Interviewer: The target is a RelE/ParE family toxin from a Rhizobium type II toxin-antitoxin system, and the binder is a nanobody, numbered sequentially along its chain.

Target: MRVVLSKSAASWLRKEMQYLQQRSPAAARTFTARIAETRLLLGAHPEAGPVARSLPVPRARTFVSGEYLIDYTIHADHVIIVTIRHGRMRPPDLPIEADPEE

Starting design: QVQLVESGGGLVQPGRSLRLSCAASGYTIGNKLMAWYRQAPGKQRELVASIFISDSTGYADSVKGRFTISRDNGKNTVYLQMNSLKPEDTAVYYCNVVFSDYWGQGTQVTVSS

How does it sit?

Designer: Against a helical stretch, the following loop and a nearby strand. Binder S50 and S56 hydrogen-bond to target H45, while binder F52 covers target H45, E47 and A48. In CDR3, F99 lies against target R34, E37, L41 and strand residues F63, V64 and S65, and V98 meets target L41. CDR1's L33 touches target H45 and F63. From the framework, Y37 hydrogen-bonds to target E37, and L47 rests on target E37, L40 and L41.

All structures and outcomes here are computed, with no experimental confirmation.

Interviewer: Weaker or stronger: the binder with I51V/S56L?

Designer: Much weaker, by prediction, with no reliable pose. Leucine cannot supply serine's side-chain hydrogen bond to target H45, a plausible cause, though binder I51, which grazes that histidine, also changes. The starting design remains the parent.

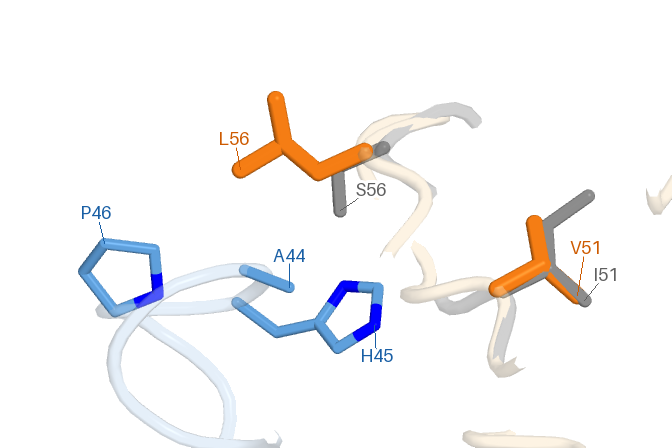
S56L and I51V overlaid on the parent's pose near target A44, H45 and P46, with old side chains gray, new ones orange and target residues blue. These views use one predicted model apiece and draw its polar contacts as dashes; the text goes by what most predictions agree on, which may be fewer bonds.

Interviewer: Does L33Q/I51D undermine what the parent does well?

Designer: Yes, severely: the model finds no convincing placement. Binder L33 offers a nonpolar surface to target H45 and F63, which glutamine may match poorly. Aspartate at 51 could also disturb the nanobody's own packing.

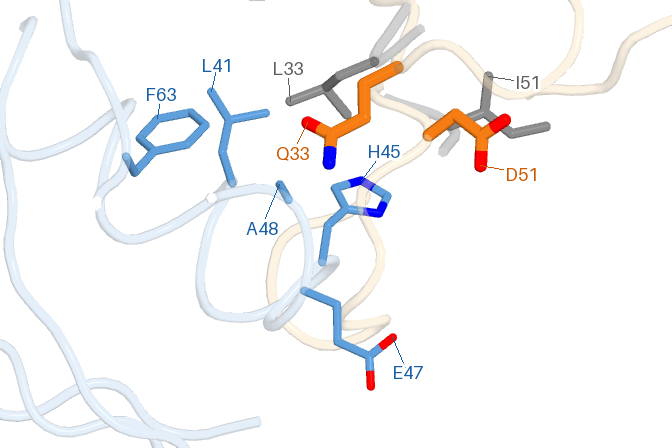
L33Q and I51D on the parent's pose, with target L41, H45 and F63.

Interviewer: How would binding shift with Y27V/I53S/V98P?

Designer: It is predicted to strengthen, so this becomes the parent. Binder positions 27 and 53 make no lasting target contact before or after. P98 keeps valine's contact with target L41, and neighbouring F99 gains target T38. Proline may steady CDR3, but its share cannot be separated from the others'.

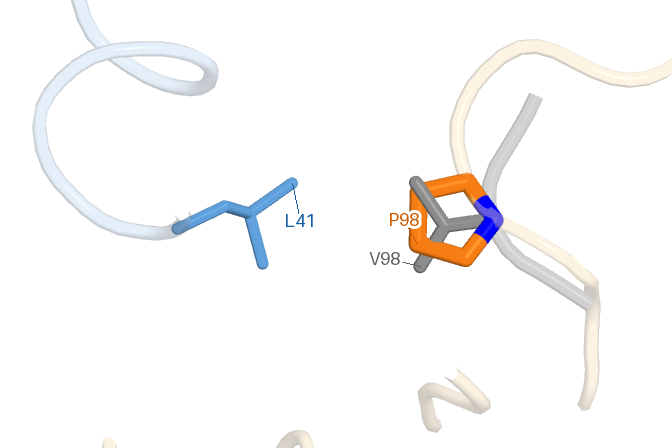
V98P beside target L41.

Interviewer: Is G58R/P98R affinity-enhancing, reducing or neutral?

Designer: Strongly affinity-reducing in the model, which cannot settle on a pose. Binder G58 only brushes target A44 and H45, and P98 sits against target L41. Two long, charged side chains may be hard to accommodate there.

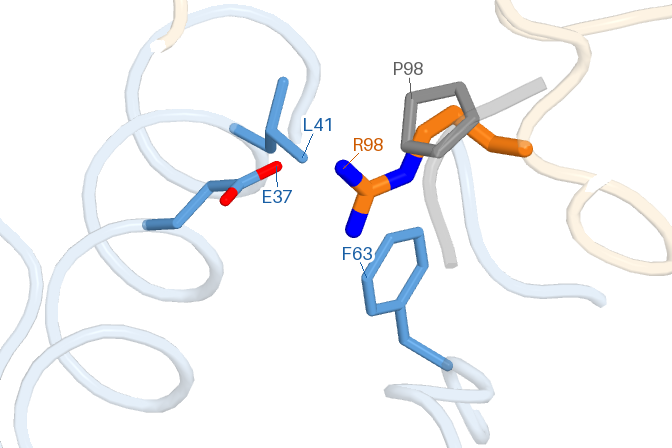
P98R on the parent's pose, near target E37, L41 and F63.

Interviewer: Is F52I/S56Q weaker or stronger?

Designer: Far weaker, as modelled, and its placement is uncertain. Isoleucine removes the flat ring covering target H45, E47 and A48. Glutamine can hydrogen-bond, but may be too long to reproduce serine's bond to target H45.

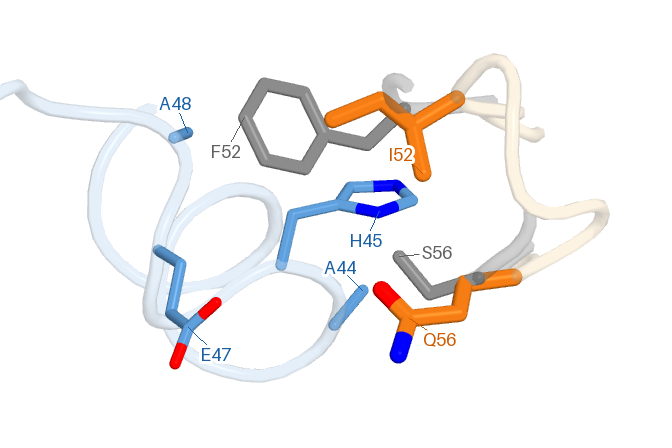
F52I and S56Q with target A44, H45, E47 and A48.

Interviewer: Does K32A/F52Y/P98I undercut the parent?

Designer: Yes, the prediction is far worse, with no dependable complex. Binder K32 has no regular target contact, tyrosine keeps an aromatic ring for the H45 loop, and isoleucine stays nonpolar for target L41. The parent's contacts don't explain so large a loss.

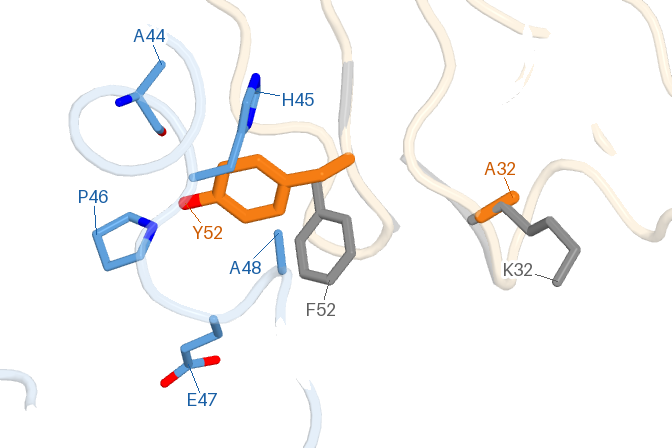
F52Y and K32A on the parent's pose, near target H45, E47 and A48.

Interviewer: What would S56T/F99I do to binding?

Designer: Likely weaken it greatly; no pose is trustworthy. Binder F99 spans the target's helix and strand, from R34 to S65, and isoleucine probably covers less. Threonine keeps a hydroxyl, but its methyl may crowd target H45.

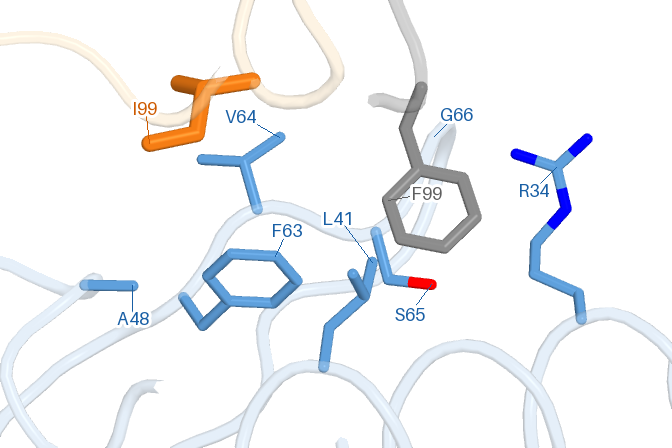
F99I on the parent's pose, with target R34, L41, F63 and S65.

Interviewer: How would you categorise I51K/S56N?

Designer: Sharply affinity-reducing by prediction, again without a settled pose. Lysine puts a charge at binder 51, peripheral to target H45, and asparagine alters the reach of the group that bonds to that histidine. Either could be responsible.

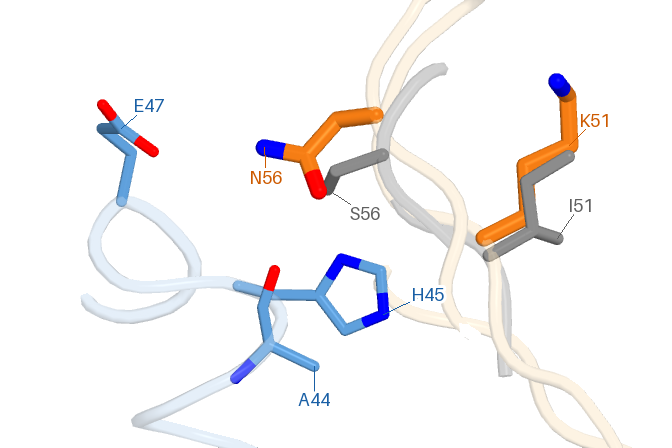
S56N and I51K near target A44, H45 and E47.

Interviewer: Weaker or stronger with G58F/P98Y?

Designer: Predicted much weaker, with no clear docking arrangement. Large rings replace glycine beside target A44 and H45, and compact proline against target L41. Crowding is a reasonable guess at either site.

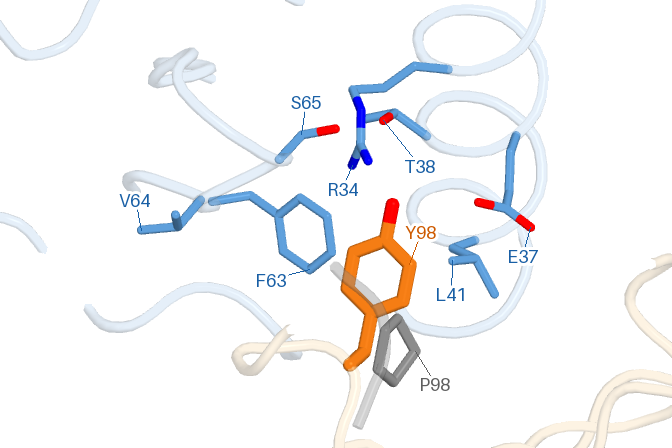
P98Y with target E37, T38, L41 and F63.

Interviewer: Does F52S/F99W erode the parent's strengths?

Designer: Yes, it is modelled as weaker. Binder S52 keeps target H45 but loses E47 and A48. W99, despite its size, retains only target L41 and F63. Binder L33 loses those same two residues, and S50 no longer nestles against target H45. A new contact between binder Q44 and target R29 apparently cannot compensate.

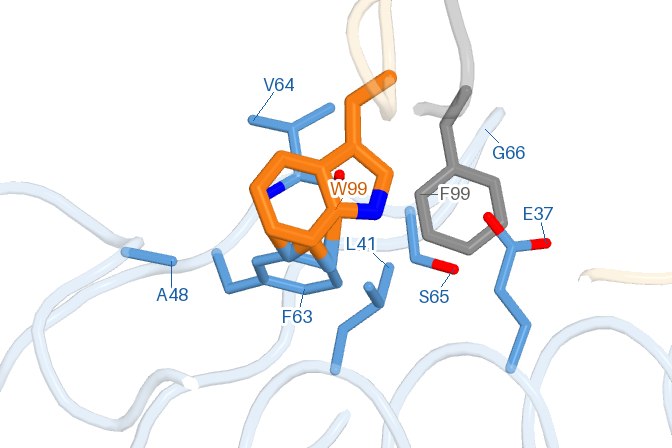
F99W near target L41, F63, V64 and S65.

Interviewer: How would binding respond to S50Q/I51Y/F52M?

Designer: It would probably fall steeply, and the model cannot place the binder reliably. All three positions border target H45. Losing the short hydrogen-bonding serine and the ring at 52, while enlarging 51, may spoil the fit around it.

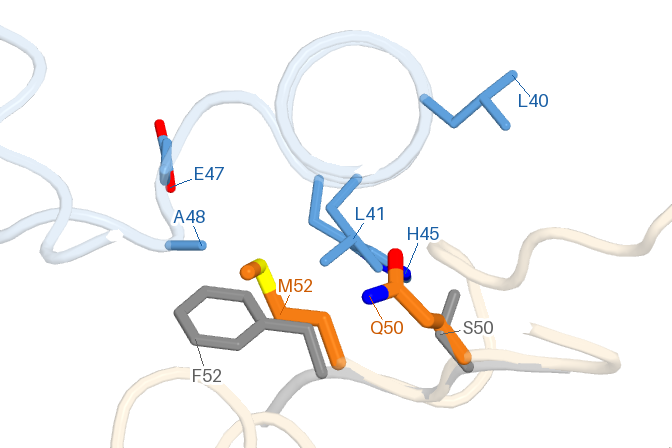
F52M and S50Q on the parent's pose, near target H45, E47 and A48.

Interviewer: Which category for F52W/D55S/G58Q?

Designer: Affinity-enhancing, as computed, and it is the new parent. Binder W52 covers target H45, E47 and A48, as phenylalanine does. Q58 reaches target L40 and A44, whereas glycine hardly engages, and position 55 stays out of steady contact. Binder L33 gains target A48, and S56 adds a hydrogen bond to target A44's backbone. Binder L47 gives up target L41, and S50 its packing against H45. Fuller coverage around the helix end may explain the gain, though no replacement is isolated.

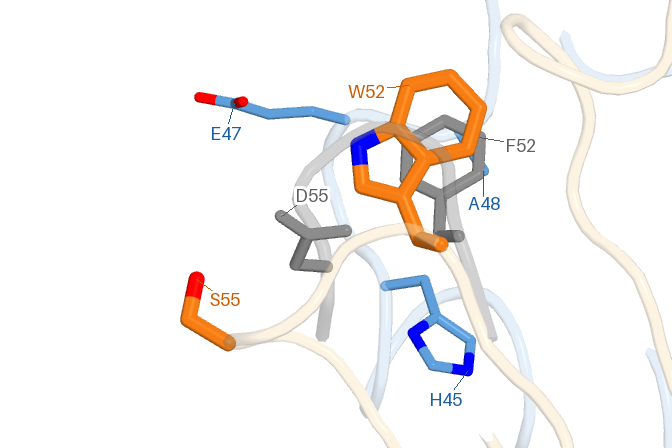
F52W and D55S, with the old binder laid onto the new pose, beside target H45, E47 and A48.

Interviewer: Is the binder weaker or stronger with T28N/D101P?

Designer: Stronger in the prediction, so both are carried forward. Neither position contacts the target consistently, before or after, so contacts don't explain it. Proline might restrain CDR3, but that is conjecture.

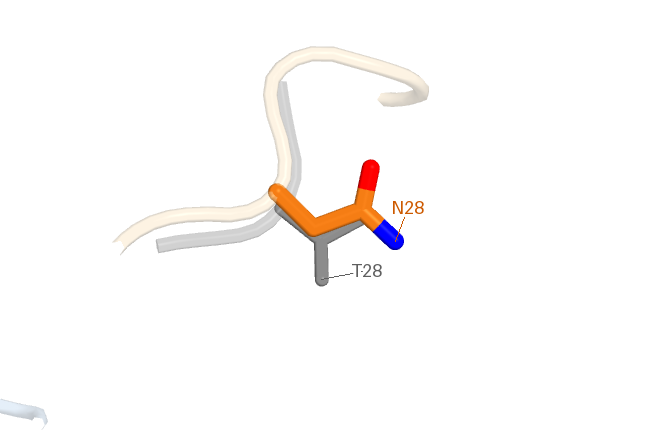
T28N, with no target residue close enough to draw.

Interviewer: Does F99E/Y102D undermine this parent?

Designer: Yes, heavily, and the predicted pose shifts. Binder E99 touches only target V64, abandoning phenylalanine's broad patch; a carboxylate probably sits poorly among target L41, F63 and acidic E37. Binder position 102 remains without steady contact. Binder L47 regains target L41, and P98 meets target F63 and forms a backbone hydrogen bond with G66, without rescuing the design.

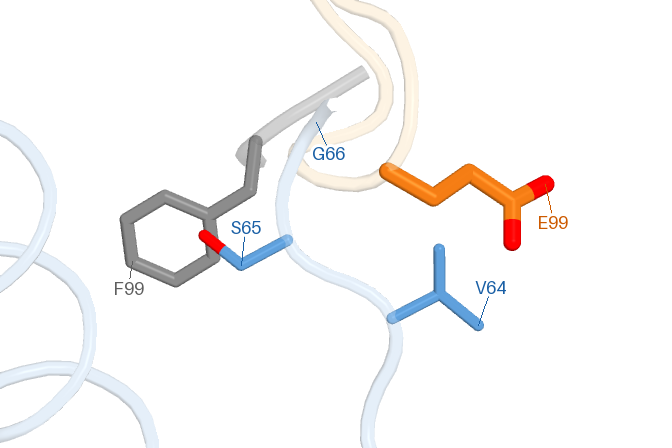
F99E, with the old binder laid onto the new pose, near target V64, S65 and G66.

Interviewer: How would W52F/F99A shift binding?

Designer: It would likely weaken drastically, leaving no credible pose. Phenylalanine at 52 serves in earlier parents, so suspicion falls more on alanine at 99, which removes the ring bridging the target's helix and strand.

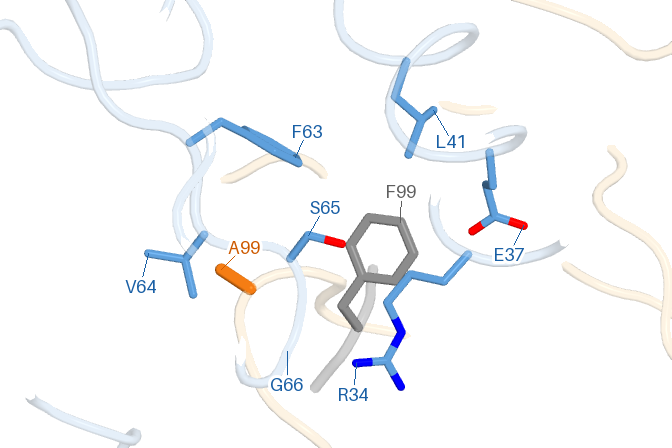
F99A on the parent's pose, with target R34, E37, L41 and F63.

Interviewer: Enhancing, reducing or neutral: G26R/I51Y/P98A?

Designer: Predicted to reduce affinity greatly. Binder A98 only skims target L41 and V64, where proline sits snugly against L41. Position 26 stays out of steady contact, and 51 still just grazes target H45. The looser CDR3 contact may contribute, but hardly explains the whole drop.

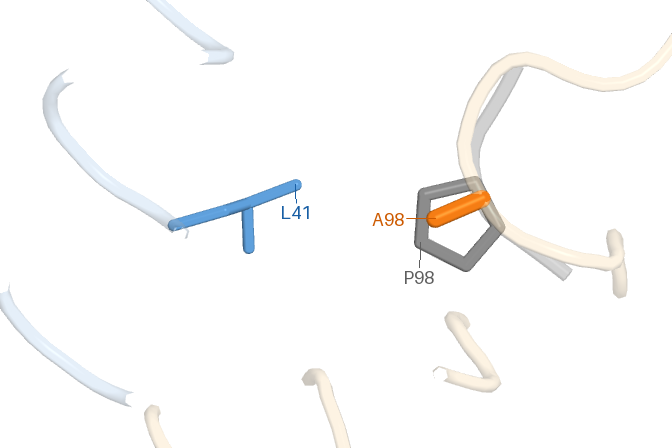
P98A beside target L41.

Interviewer: Stronger or weaker with W52G/T57A?

Designer: Weaker, the model suggests. Binder G52 makes a backbone hydrogen bond to target H45 but loses tryptophan's cover of the loop. Position 57 remains marginal. Binder S50 regains packing against target H45, while S56 loses its bond to target A44 and its own backbone bond to H45. The ring may help support that network.

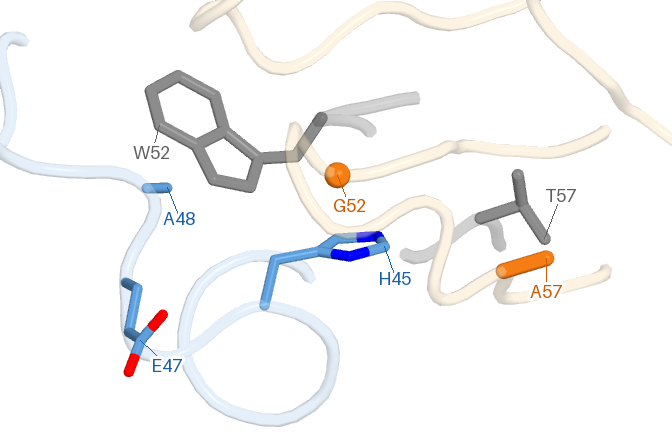
W52G and T57A near target H45, E47 and A48.

Interviewer: Does W52N/S56N/T57Q compromise the parent?

Designer: Yes, the computed loss is large and the pose unresolved. Amides replace the ring over the target's loop, the serine bonded to target A44 and H45, and a threonine that lightly touches H45. Polarity alone seems no substitute for shape.

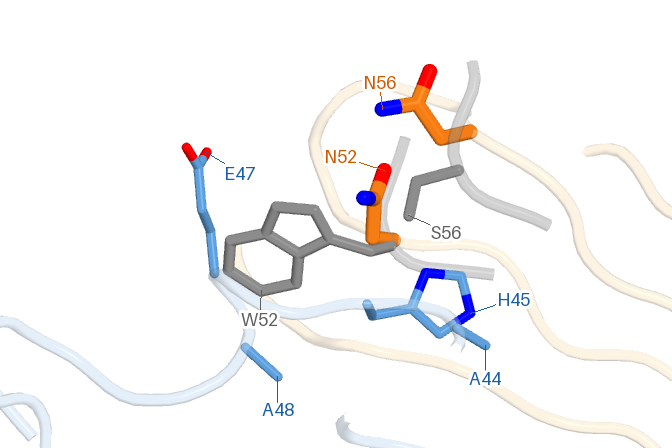
W52N and S56N with target A44, H45, E47 and A48.

Interviewer: How would binding change with N28T/W52F/P98V?

Designer: It would probably weaken. These restore three starting residues. Binder 28 still has no steady contact, F52 meets the same target residues as tryptophan, and V98 only brushes target L41. That fits a preference for proline at 98 and perhaps the larger ring at 52, without separating them.

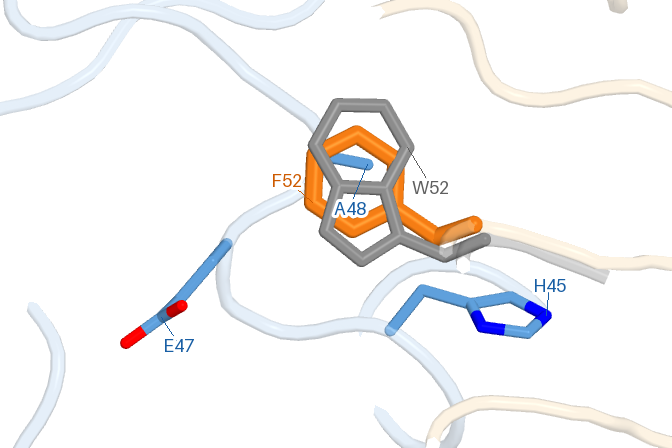
W52F beside target H45, E47 and A48.

Interviewer: Which design is best overall?

Designer: The one carrying Y27V/T28N/F52W/I53S/D55S/G58Q/V98P/D101P. It is predicted to bind far better than the start, with a confidently modelled interface.

Final design: QVQLVESGGGLVQPGRSLRLSCAASGVNIGNKLMAWYRQAPGKQRELVASIWSSSSTQYADSVKGRFTISRDNGKNTVYLQMNSLKPEDTAVYYCNVPFSPYWGQGTQVTVSS

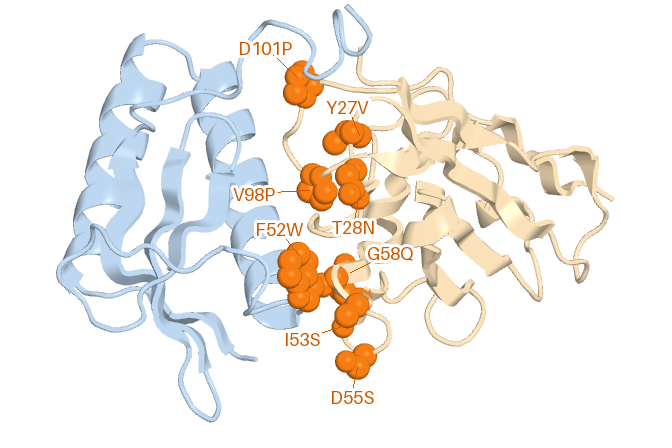
The whole final complex, target pale blue and binder pale orange, with side chains that differ from the start as orange spheres.

Interviewer: What does this target want from a binder?

Designer: The predictions favor two aromatic anchors: phenylalanine at binder 99, bridging the target's helix and strand around L41 and F63, and tryptophan at 52, over target H45, E47 and A48. They favor small serines at binder 50 and 56 to hydrogen-bond with target H45, and nonpolar L33 against target L41, H45, A48 and F63. Compact proline at binder 98 suits target L41, and glutamine at 58 reaches target L40 and A44. Framework Y37 and L47 hold target E37, the tyrosine through a hydrogen bond.

They discourage replacing binder F99, stripping the ring from 52, enlarging 56, and putting bulk or charge at 98. Every design that changes binder I51 also fares much worse, despite its slight contact. Because replacements always come in groups, these preferences are inferences about each position.